Mutational analysis of a minibinder designed against a Marinococcus putative acetyltransferase

The target is a putative acetyltransferase from Marinococcus.

Target sequence: MTEQIILRPVAAEDEKDINILRRQPSVMHYALGLPSERRASNQSYIEGLTENDHVVVAEYDQHVVGIGSLEVLGGRLHYYGRTAMAVHDEFQNQGIGSLLLDQLLDIADNYLGLLRLELDVVEGNERAVQLYKNRGFETEGTLRKAHFARGSYYNVLVMGRLNTALFPED

Starting binder sequence: MSYDEFIEELIERARRGEVDKEEIRRALEEQLARTEDEDDRLFLEINLRWLEGPRAARPLFAELNRRGIKIPDKAGFIPVPDRR

In silico complex, binder last:
Amino acid sequence: MTEQIILRPVAAEDEKDINILRRQPSVMHYALGLPSERRASNQSYIEGLTENDHVVVAEYDQHVVGIGSLEVLGGRLHYYGRTAMAVHDEFQNQGIGSLLLDQLLDIADNYLGLLRLELDVVEGNERAVQLYKNRGFETEGTLRKAHFARGSYYNVLVMGRLNTALFPED
Amino acid sequence: MSYDEFIEELIERARRGEVDKEEIRRALEEQLARTEDEDDRLFLEINLRWLEGPRAARPLFAELNRRGIKIPDKAGFIPVPDRR
């Protein structure tokens, strides 16, 4: 029996694995909304988290192979969150993104009571777009040529999700 | 006292620097000794192991995952000043 994926909160001890994850080619190409490796060390990333940041990791065989983040906006936007996810190249297409997203949605809906979630996704990332649509995200706009990677320019889809049970109609 | 009420108060005291790691452990052990709800007990045990790091807590997170129990927002997030 192979080791299973374990979801848990991020910990400071994850710094090495997070650095490896952030340097994966697909993550560097597709991961929008995560800090770039140029911002700070993984320890600085973790130390920079506030009580508005909710970060879950996917662990396989004692290594972090995926990360999902939920940032709650401040002030008058306290009902509004941004999500981002990254999965290690060798662990792609194994349902880890779904596991991470479902955990973030549970936090957003059942503990924080967020009305709105937003994310960015590179146009053409069809699996990610479908994953988000299956969880109630809808495309709200296209930012033309808003991402540059590997010598090419890419459109970025802005997707949003409303928890309509919390947003009564006028 | 429910787990949610207990853990929120303990987190706030830890955030203010009013408790150290051993005081946090003692508070968790004391609450565990008087907690009968099996899920609350599991969350308290997770926090106890979390003081030692994610490796120590891993088997209990695996149990949560196998049972289909989502991670509560605050479980495993007690800010322990000298674990960092």

All structures and outcomes here reflect computed predictions of the interface, and none is a laboratory measurement.

Trial 1 introduces Ala62Asn into helix 4 of the binder, and the variant performs about as well in silico as the starting design. Alanine rests against target Ile6, and asparagine does the same, while binder Arg58 also comes into contact with Ile6. The position appears to accept a slightly larger, polar side chain, but the amide finds no hydrogen-bond partner on the target. The starting design remains the current lead.

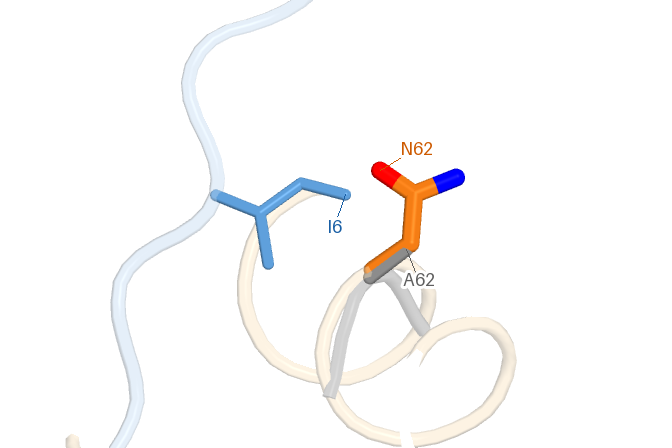
Ala62Asn beside target Ile6, with the old side chain in gray, the new one in orange and the target in blue. Here and below, any dashes link polar atoms that lie close in one sampled model; some don't hold up in repeat predictions, and the text doesn't count them.

Trial 2 tests Phe61Asp, which underperforms the current lead by a wide margin. The phenylalanine, also in helix 4, lies against target Arg8 and Pro9, whereas the variant cannot be placed on the target with confidence. Although aspartate could in principle pair with an arginine, this site probably depends on a broad nonpolar surface covering the proline ring and the aliphatic part of Arg8.

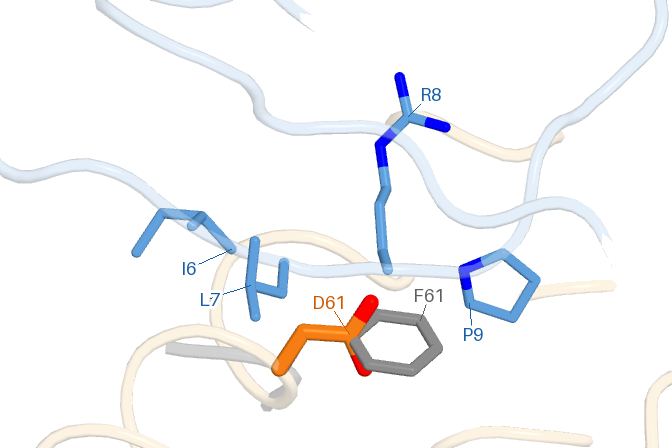
Phe61Asp, laid onto the earlier design's pose, with target Ile6, Leu7, Arg8 and Pro9.

In trial 3, Arg58Lys + Asn65Arg + Pro72Arg greatly underperforms in silico. In the current lead, binder Arg58 forms a salt bridge with target Glu59, binder Asn65 hydrogen-bonds to the backbone of target Leu7, and binder Pro72, in strand 1, touches target Tyr111. No reliable arrangement is predicted for the variant. Lysine preserves the charge, while the two arginines put long, charged chains in place of compact residues, but the individual effects cannot be separated.

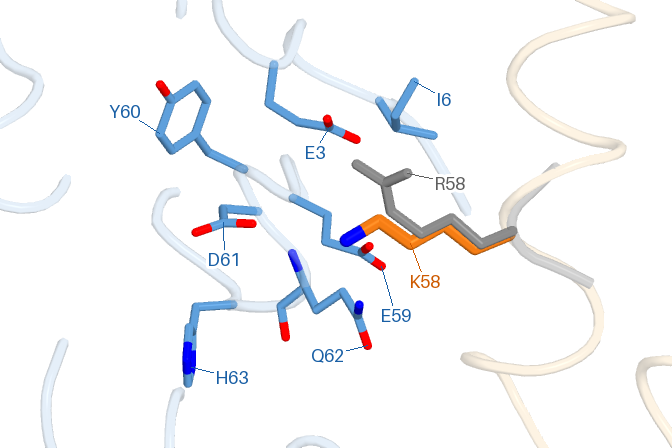
Arg58Lys, laid onto the earlier design's pose, near target Ile6, Glu59 and Gln62.

Trial 4, Arg58Asn, comes out about level with the current lead and is not retained. The salt bridge from this helix 4 position to target Glu59 becomes a hydrogen bond, and the asparagine also contacts target Ile6. Meanwhile, binder Arg55 takes up a salt bridge with Glu59 and engages target Gln62 more closely. A neighboring arginine thus seems able to compensate for the missing charge.

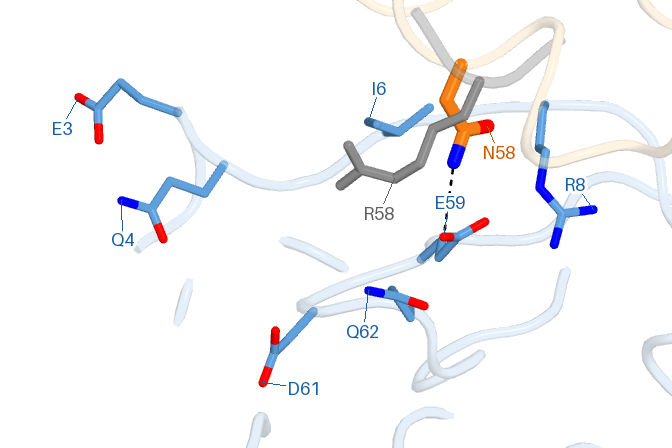
Arg58Asn among target residues including Ile6, Arg8, Glu59 and Gln62.

Trial 5 combines Arg15Glu + Phe61Tyr + Lys70Gln and underperforms severely, yielding no dependable model of the complex. Binder Arg15, in helix 1, pairs with target Glu51 in the current lead, so reversing its charge could create repulsion. Tyrosine adds a hydroxyl to the ring that covers target Arg8 and Pro9, and glutamine removes a positive charge from the loop beside target Gln103 and Asp106. Any of these changes could contribute.

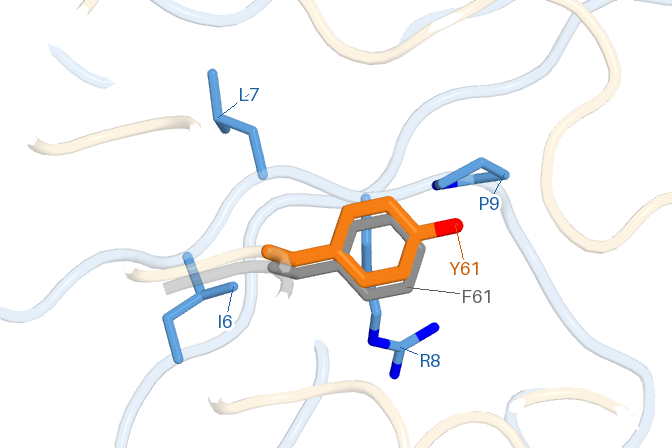
Phe61Tyr alongside target Ile6, Leu7, Arg8 and Pro9.

Trial 6 combines Ile71Val + Pro72Phe + Asp82Arg and outperforms the current lead in silico. In strand 1, valine preserves the isoleucine's contacts with target Leu7, Arg8, Pro9 and Gln103, including a backbone hydrogen bond to Gln103. Where proline touches target Tyr111, phenylalanine lies against target His54, Val55 and Ile107. Loop residue 82 of the binder goes from no persistent contact to grazing target Ala12.

The binder also shifts, bringing its Arg58 against target Ile6 and losing the hydrogen bond from its Asp73 to target His54. The new aromatic packing is a plausible source of the gain, although no mutation is tested alone. All three are carried forward.

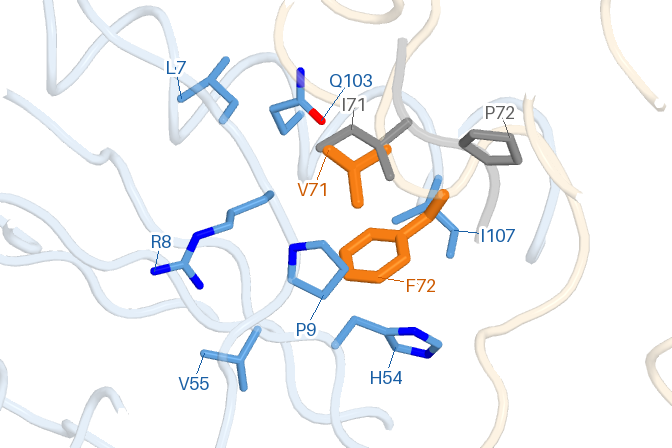
Ile71Val and Pro72Phe with target Leu7, Arg8, Pro9, His54, Val55, Gln103 and Ile107.

With Gly53Glu, trial 7 underperforms the current lead. The glycine, in the loop before helix 4, only brushes target Glu13, and glutamate makes no lasting contact. Nearby, binder Pro54 loses its contact with target Arg8, and binder Arg58 separates from target Ile6. The loop may need the backbone freedom of glycine, or an added acid may be unwelcome near Glu13.

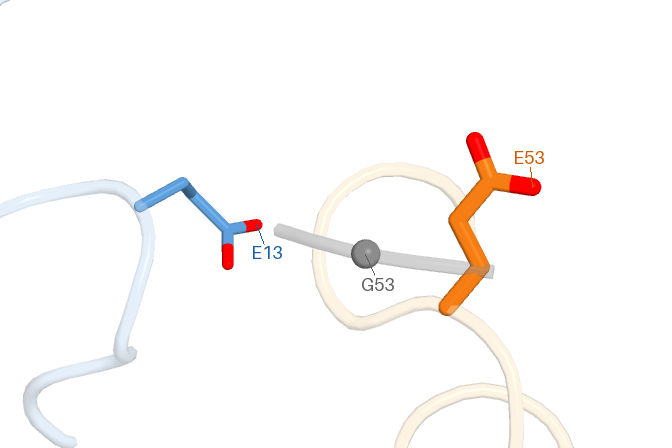
Gly53Glu shown with target Glu13.

Trial 8 applies Pro54Phe + Ala62Trp + Phe72Arg, and the result underperforms heavily. Before mutation, binder Pro54 sits against target Arg8, Ala11 and Glu13, binder Ala62 against target Ile6, and binder Phe72 against target His54, Val55 and Ile107. Afterward, the binder's placement is uncertain. Two bulky rings may crowd the contact face of helix 4, and arginine may suit the largely nonpolar patch poorly, but the trial does not distinguish these explanations.

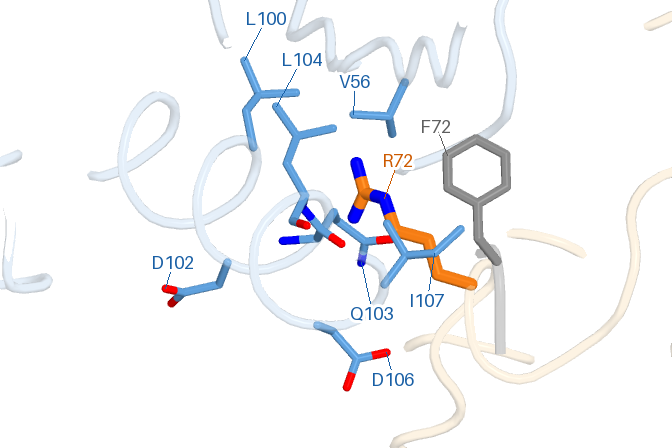
Phe72Arg, laid onto the earlier design's pose, near target Val56, Gln103, Asp106 and Ile107.

Ile46Ala, the helix 3 mutation of trial 9, underperforms in silico. Neither side chain makes sustained contact with the target, and the only interface change, a new contact between binder Phe72 and target Pro9, does not explain the result. The larger isoleucine may help support the binder's own fold.

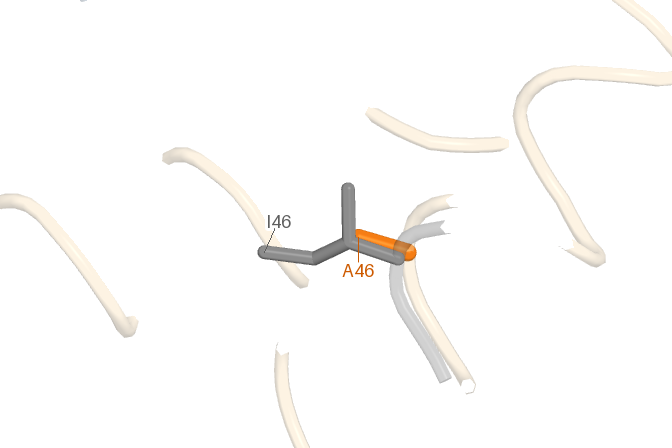
Ile46Ala, with no target residue close enough to be drawn.

Pro79Arg, the strand 2 mutation of trial 10, outperforms in silico and becomes part of the current lead. Neither proline nor arginine contacts the target consistently, so the contacts offer no explanation. Replacing proline restores a backbone amide hydrogen, which could suit a strand, and added positive charge could complement this acidic target at a distance. Both ideas are conjecture.

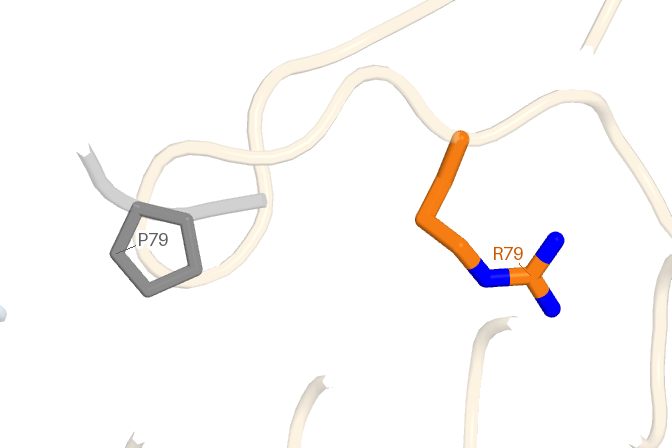
Pro79Arg, with the old binder laid onto the new pose and no target residue near enough to draw.

In trial 11, the variant carrying Glu52Asp + Ala62Arg + Asn65Asp underperforms the current lead. Binder residue 52, in helix 3, keeps its marginal contact with target Glu13, and residue 62 still meets target Ile6. The clearest change is at binder residue 65, which gives up its hydrogen bond to the backbone of target Leu7 and merely skims target Ile5. That loss is a reasonable suspect, though the accompanying mutations prevent a firm assignment.

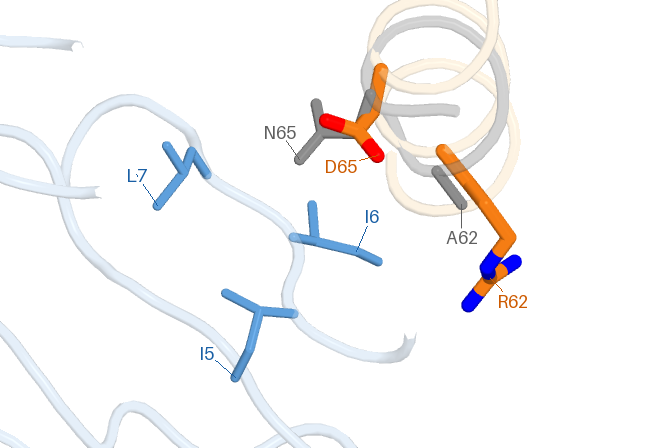
Ala62Arg and Asn65Asp beside target Ile5, Ile6 and Leu7.

Trial 12 makes the charge reversal Asp73Lys in strand 1 and roughly matches the current lead. Both side chains contact target Pro9. Lysine adds a hydrogen bond to the backbone of target Val10, and binder Lys74 gains one to target Tyr111. Such polar bonds compete with water, which may be why they bring no evident benefit. The mutation is not kept.

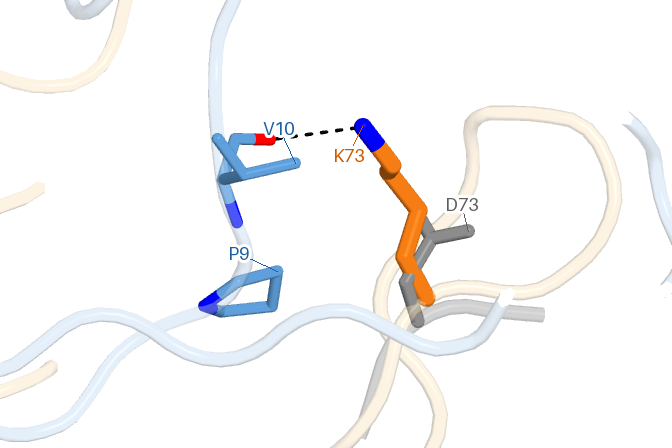
Asp73Lys next to target Pro9 and Val10.

Trial 13 alters helix 4 with Arg55Glu + Arg58Gln + Asn65Arg and strongly underperforms. In the current lead, binder Arg55 lightly touches target Gln62, binder Arg58 contacts target Ile6 and Gln62 while pairing with Glu59, and binder Asn65 bonds to the target Leu7 backbone. The variant has no well-defined placement. Removing both arginines probably rules out the compensation seen in trial 4, although the loss of Asn65 may matter as much.

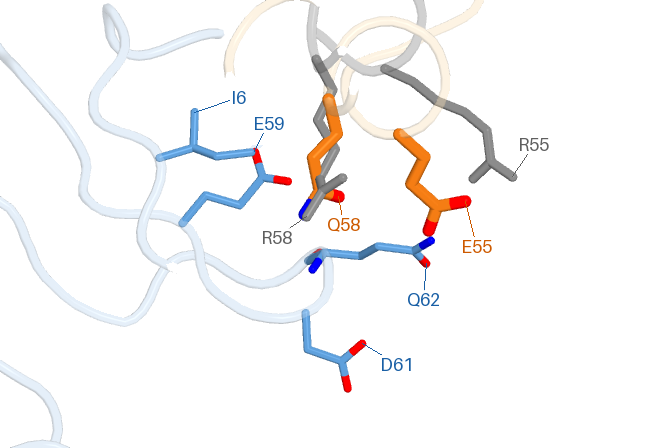
Arg58Gln and Arg55Glu with target Ile6, Glu59, Asp61 and Gln62.

Trial 14 enlarges an aromatic side chain with Phe72Trp, which underperforms by a large margin in silico. In the current lead, phenylalanine contacts target Ile107 and Tyr111. Tryptophan keeps both, reaches target Pro9 and Val56, and makes a backbone hydrogen bond to Tyr111. Binder Lys70 also gains a salt bridge with target Asp106, and binder Asp73 a hydrogen bond to Tyr111.

However, the binder moves, its Val71 loses the backbone hydrogen bond to target Gln103, and its Asp73 leaves target Pro9. The larger ring may displace strand 1 at a cost that the added contacts cannot repay.

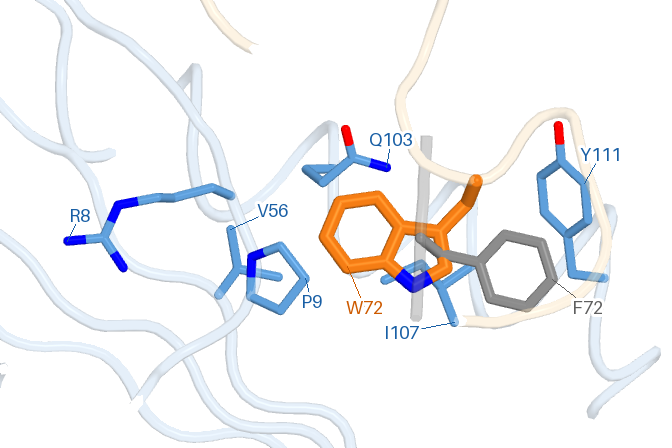
Phe72Trp among target Arg8, Pro9, Val56, Gln103, Ile107 and Tyr111.

For Pro81Ile, in trial 15, performance is essentially unchanged, and the current lead stands. This binder loop residue exchanges a contact with target Tyr111 for one with target Ile107, while binder Lys70 gains a salt bridge to target Asp106. Trading one hydrophobic partner for another appears to offer little, even with the extra ion pair.

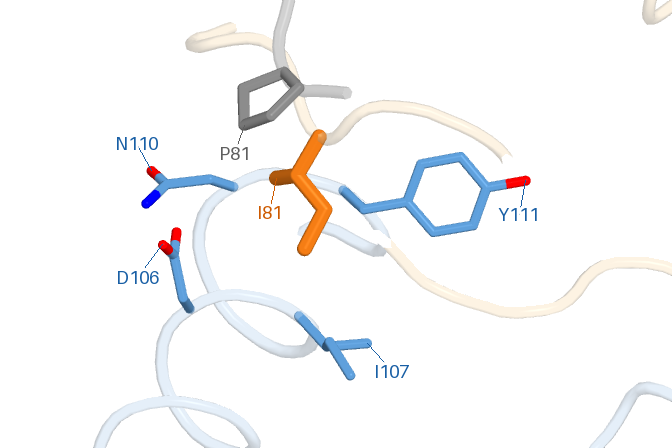
Pro81Ile near target Asp106, Ile107, Asn110 and Tyr111.

Trial 16 tests Pro81Leu at the same position, and this variant outperforms the current lead and replaces it. Leucine retains the proline's contact with target Tyr111 and also reaches target Ile107. Binder Lys70 and Arg83 both gain salt bridges to target Asp106. Leucine branches farther from the backbone than isoleucine, which may let it span both hydrophobic residues. Because the Lys70 bridge also appears in trial 15, the broader packing and the Arg83 bridge are the likelier sources of the gain.

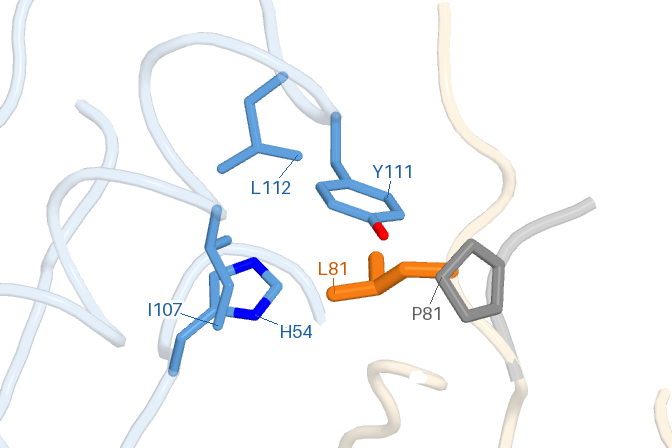
Pro81Leu, with the old binder laid onto the new pose, beside target His54, Ile107, Tyr111 and Leu112.

In trial 17, Arg55Glu + Arg58Lys + Lys70Pro substantially underperforms. Binder residue 55 loses its hydrogen bond to target Gln62 and places a negative charge close to target Glu59, although binder Lys58 preserves the salt bridge to Glu59 and the contact with target Ile6. Binder Lys70 lies along target Gln103, Asp106, Ile107 and Tyr111, whereas proline touches only Asp106 and forms no salt bridge. Binder Leu81 also loses target Ile107. Charge repulsion and a less well seated loop may both contribute.

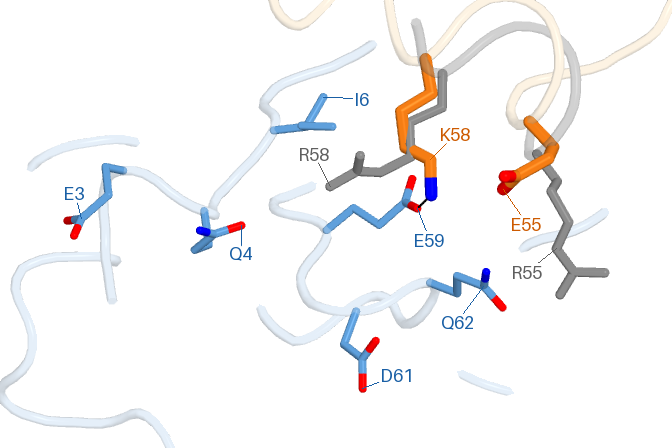
Arg58Lys and Arg55Glu near target Ile6, Glu59, Asp61 and Gln62.

Trial 18 examines Asn65Asp alone, and it greatly underperforms in silico. Asparagine contacts target Leu7 and hydrogen-bonds to its backbone, while aspartate maintains no contact. The two are similar in shape, but aspartate is charged and lacks the side-chain hydrogen-bond donor, suggesting that the neutral amide is important here. This supports the suspicion raised in trial 11, although the penalty is smaller in that different sequence background.

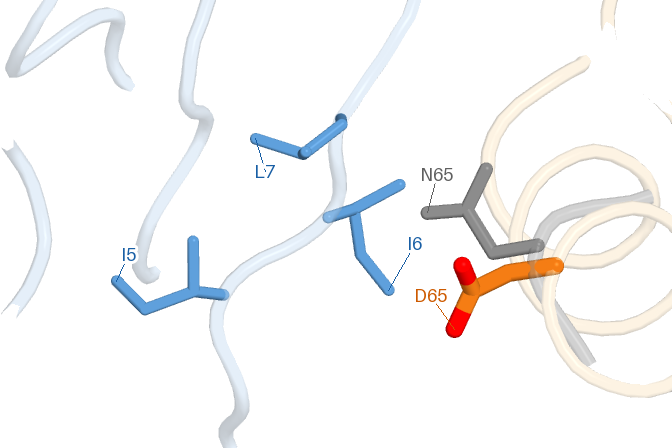
Asn65Asp alongside target Ile5, Ile6 and Leu7.

The best design overall is that of trial 16. It carries Ile71Val + Pro72Phe + Pro79Arg + Pro81Leu + Asp82Arg, far outperforms the starting design in silico, and has a confidently predicted interface.

Final binder sequence: MSYDEFIEELIERARRGEVDKEEIRRALEEQLARTEDEDDRLFLEINLRWLEGPRAARPLFAELNRRGIKVFDKAGFIRVLRRR

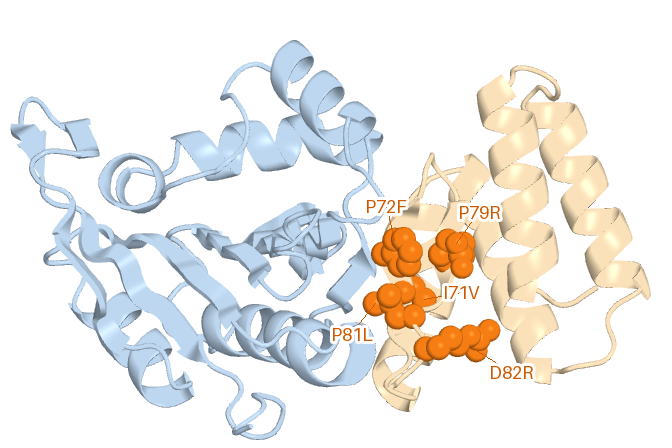
The final complex, with the target in pale blue, the binder in pale orange and side chains that differ from the start as orange spheres.

The predictions favor a binder that covers the target segment from Ile6 to Ala11 with nonpolar side chains, here Trp50, Pro54, Phe61, Ala62 and Val71, and hydrogen-bonds to its backbone. Single mutations most clearly support phenylalanine at binder position 61, over target Arg8 and Pro9, and asparagine at binder position 65, beside target Leu7. Around target His54, Ile107 and Tyr111, hydrophobic shape appears to matter: the preferred binder residues are phenylalanine over tryptophan at 72 and leucine over isoleucine or proline at 81.

The predictions also favor positive charge facing the target's acids. In the final model, binder Arg58 pairs with target Glu59, a role that binder Arg55 seems able to assume, binder Lys70 and Arg83 pair with target Asp106, and binder Lys74 pairs with target Glu51. The binder changes they disfavor are aspartate at 61 or 65, tryptophan at 72, glutamate at 53 and alanine at 46, even though that last position lies outside the interface. Glutamate at 55, proline at 70 and arginine at 65 or 72 also warrant caution, although the evidence against them comes only from combined mutations.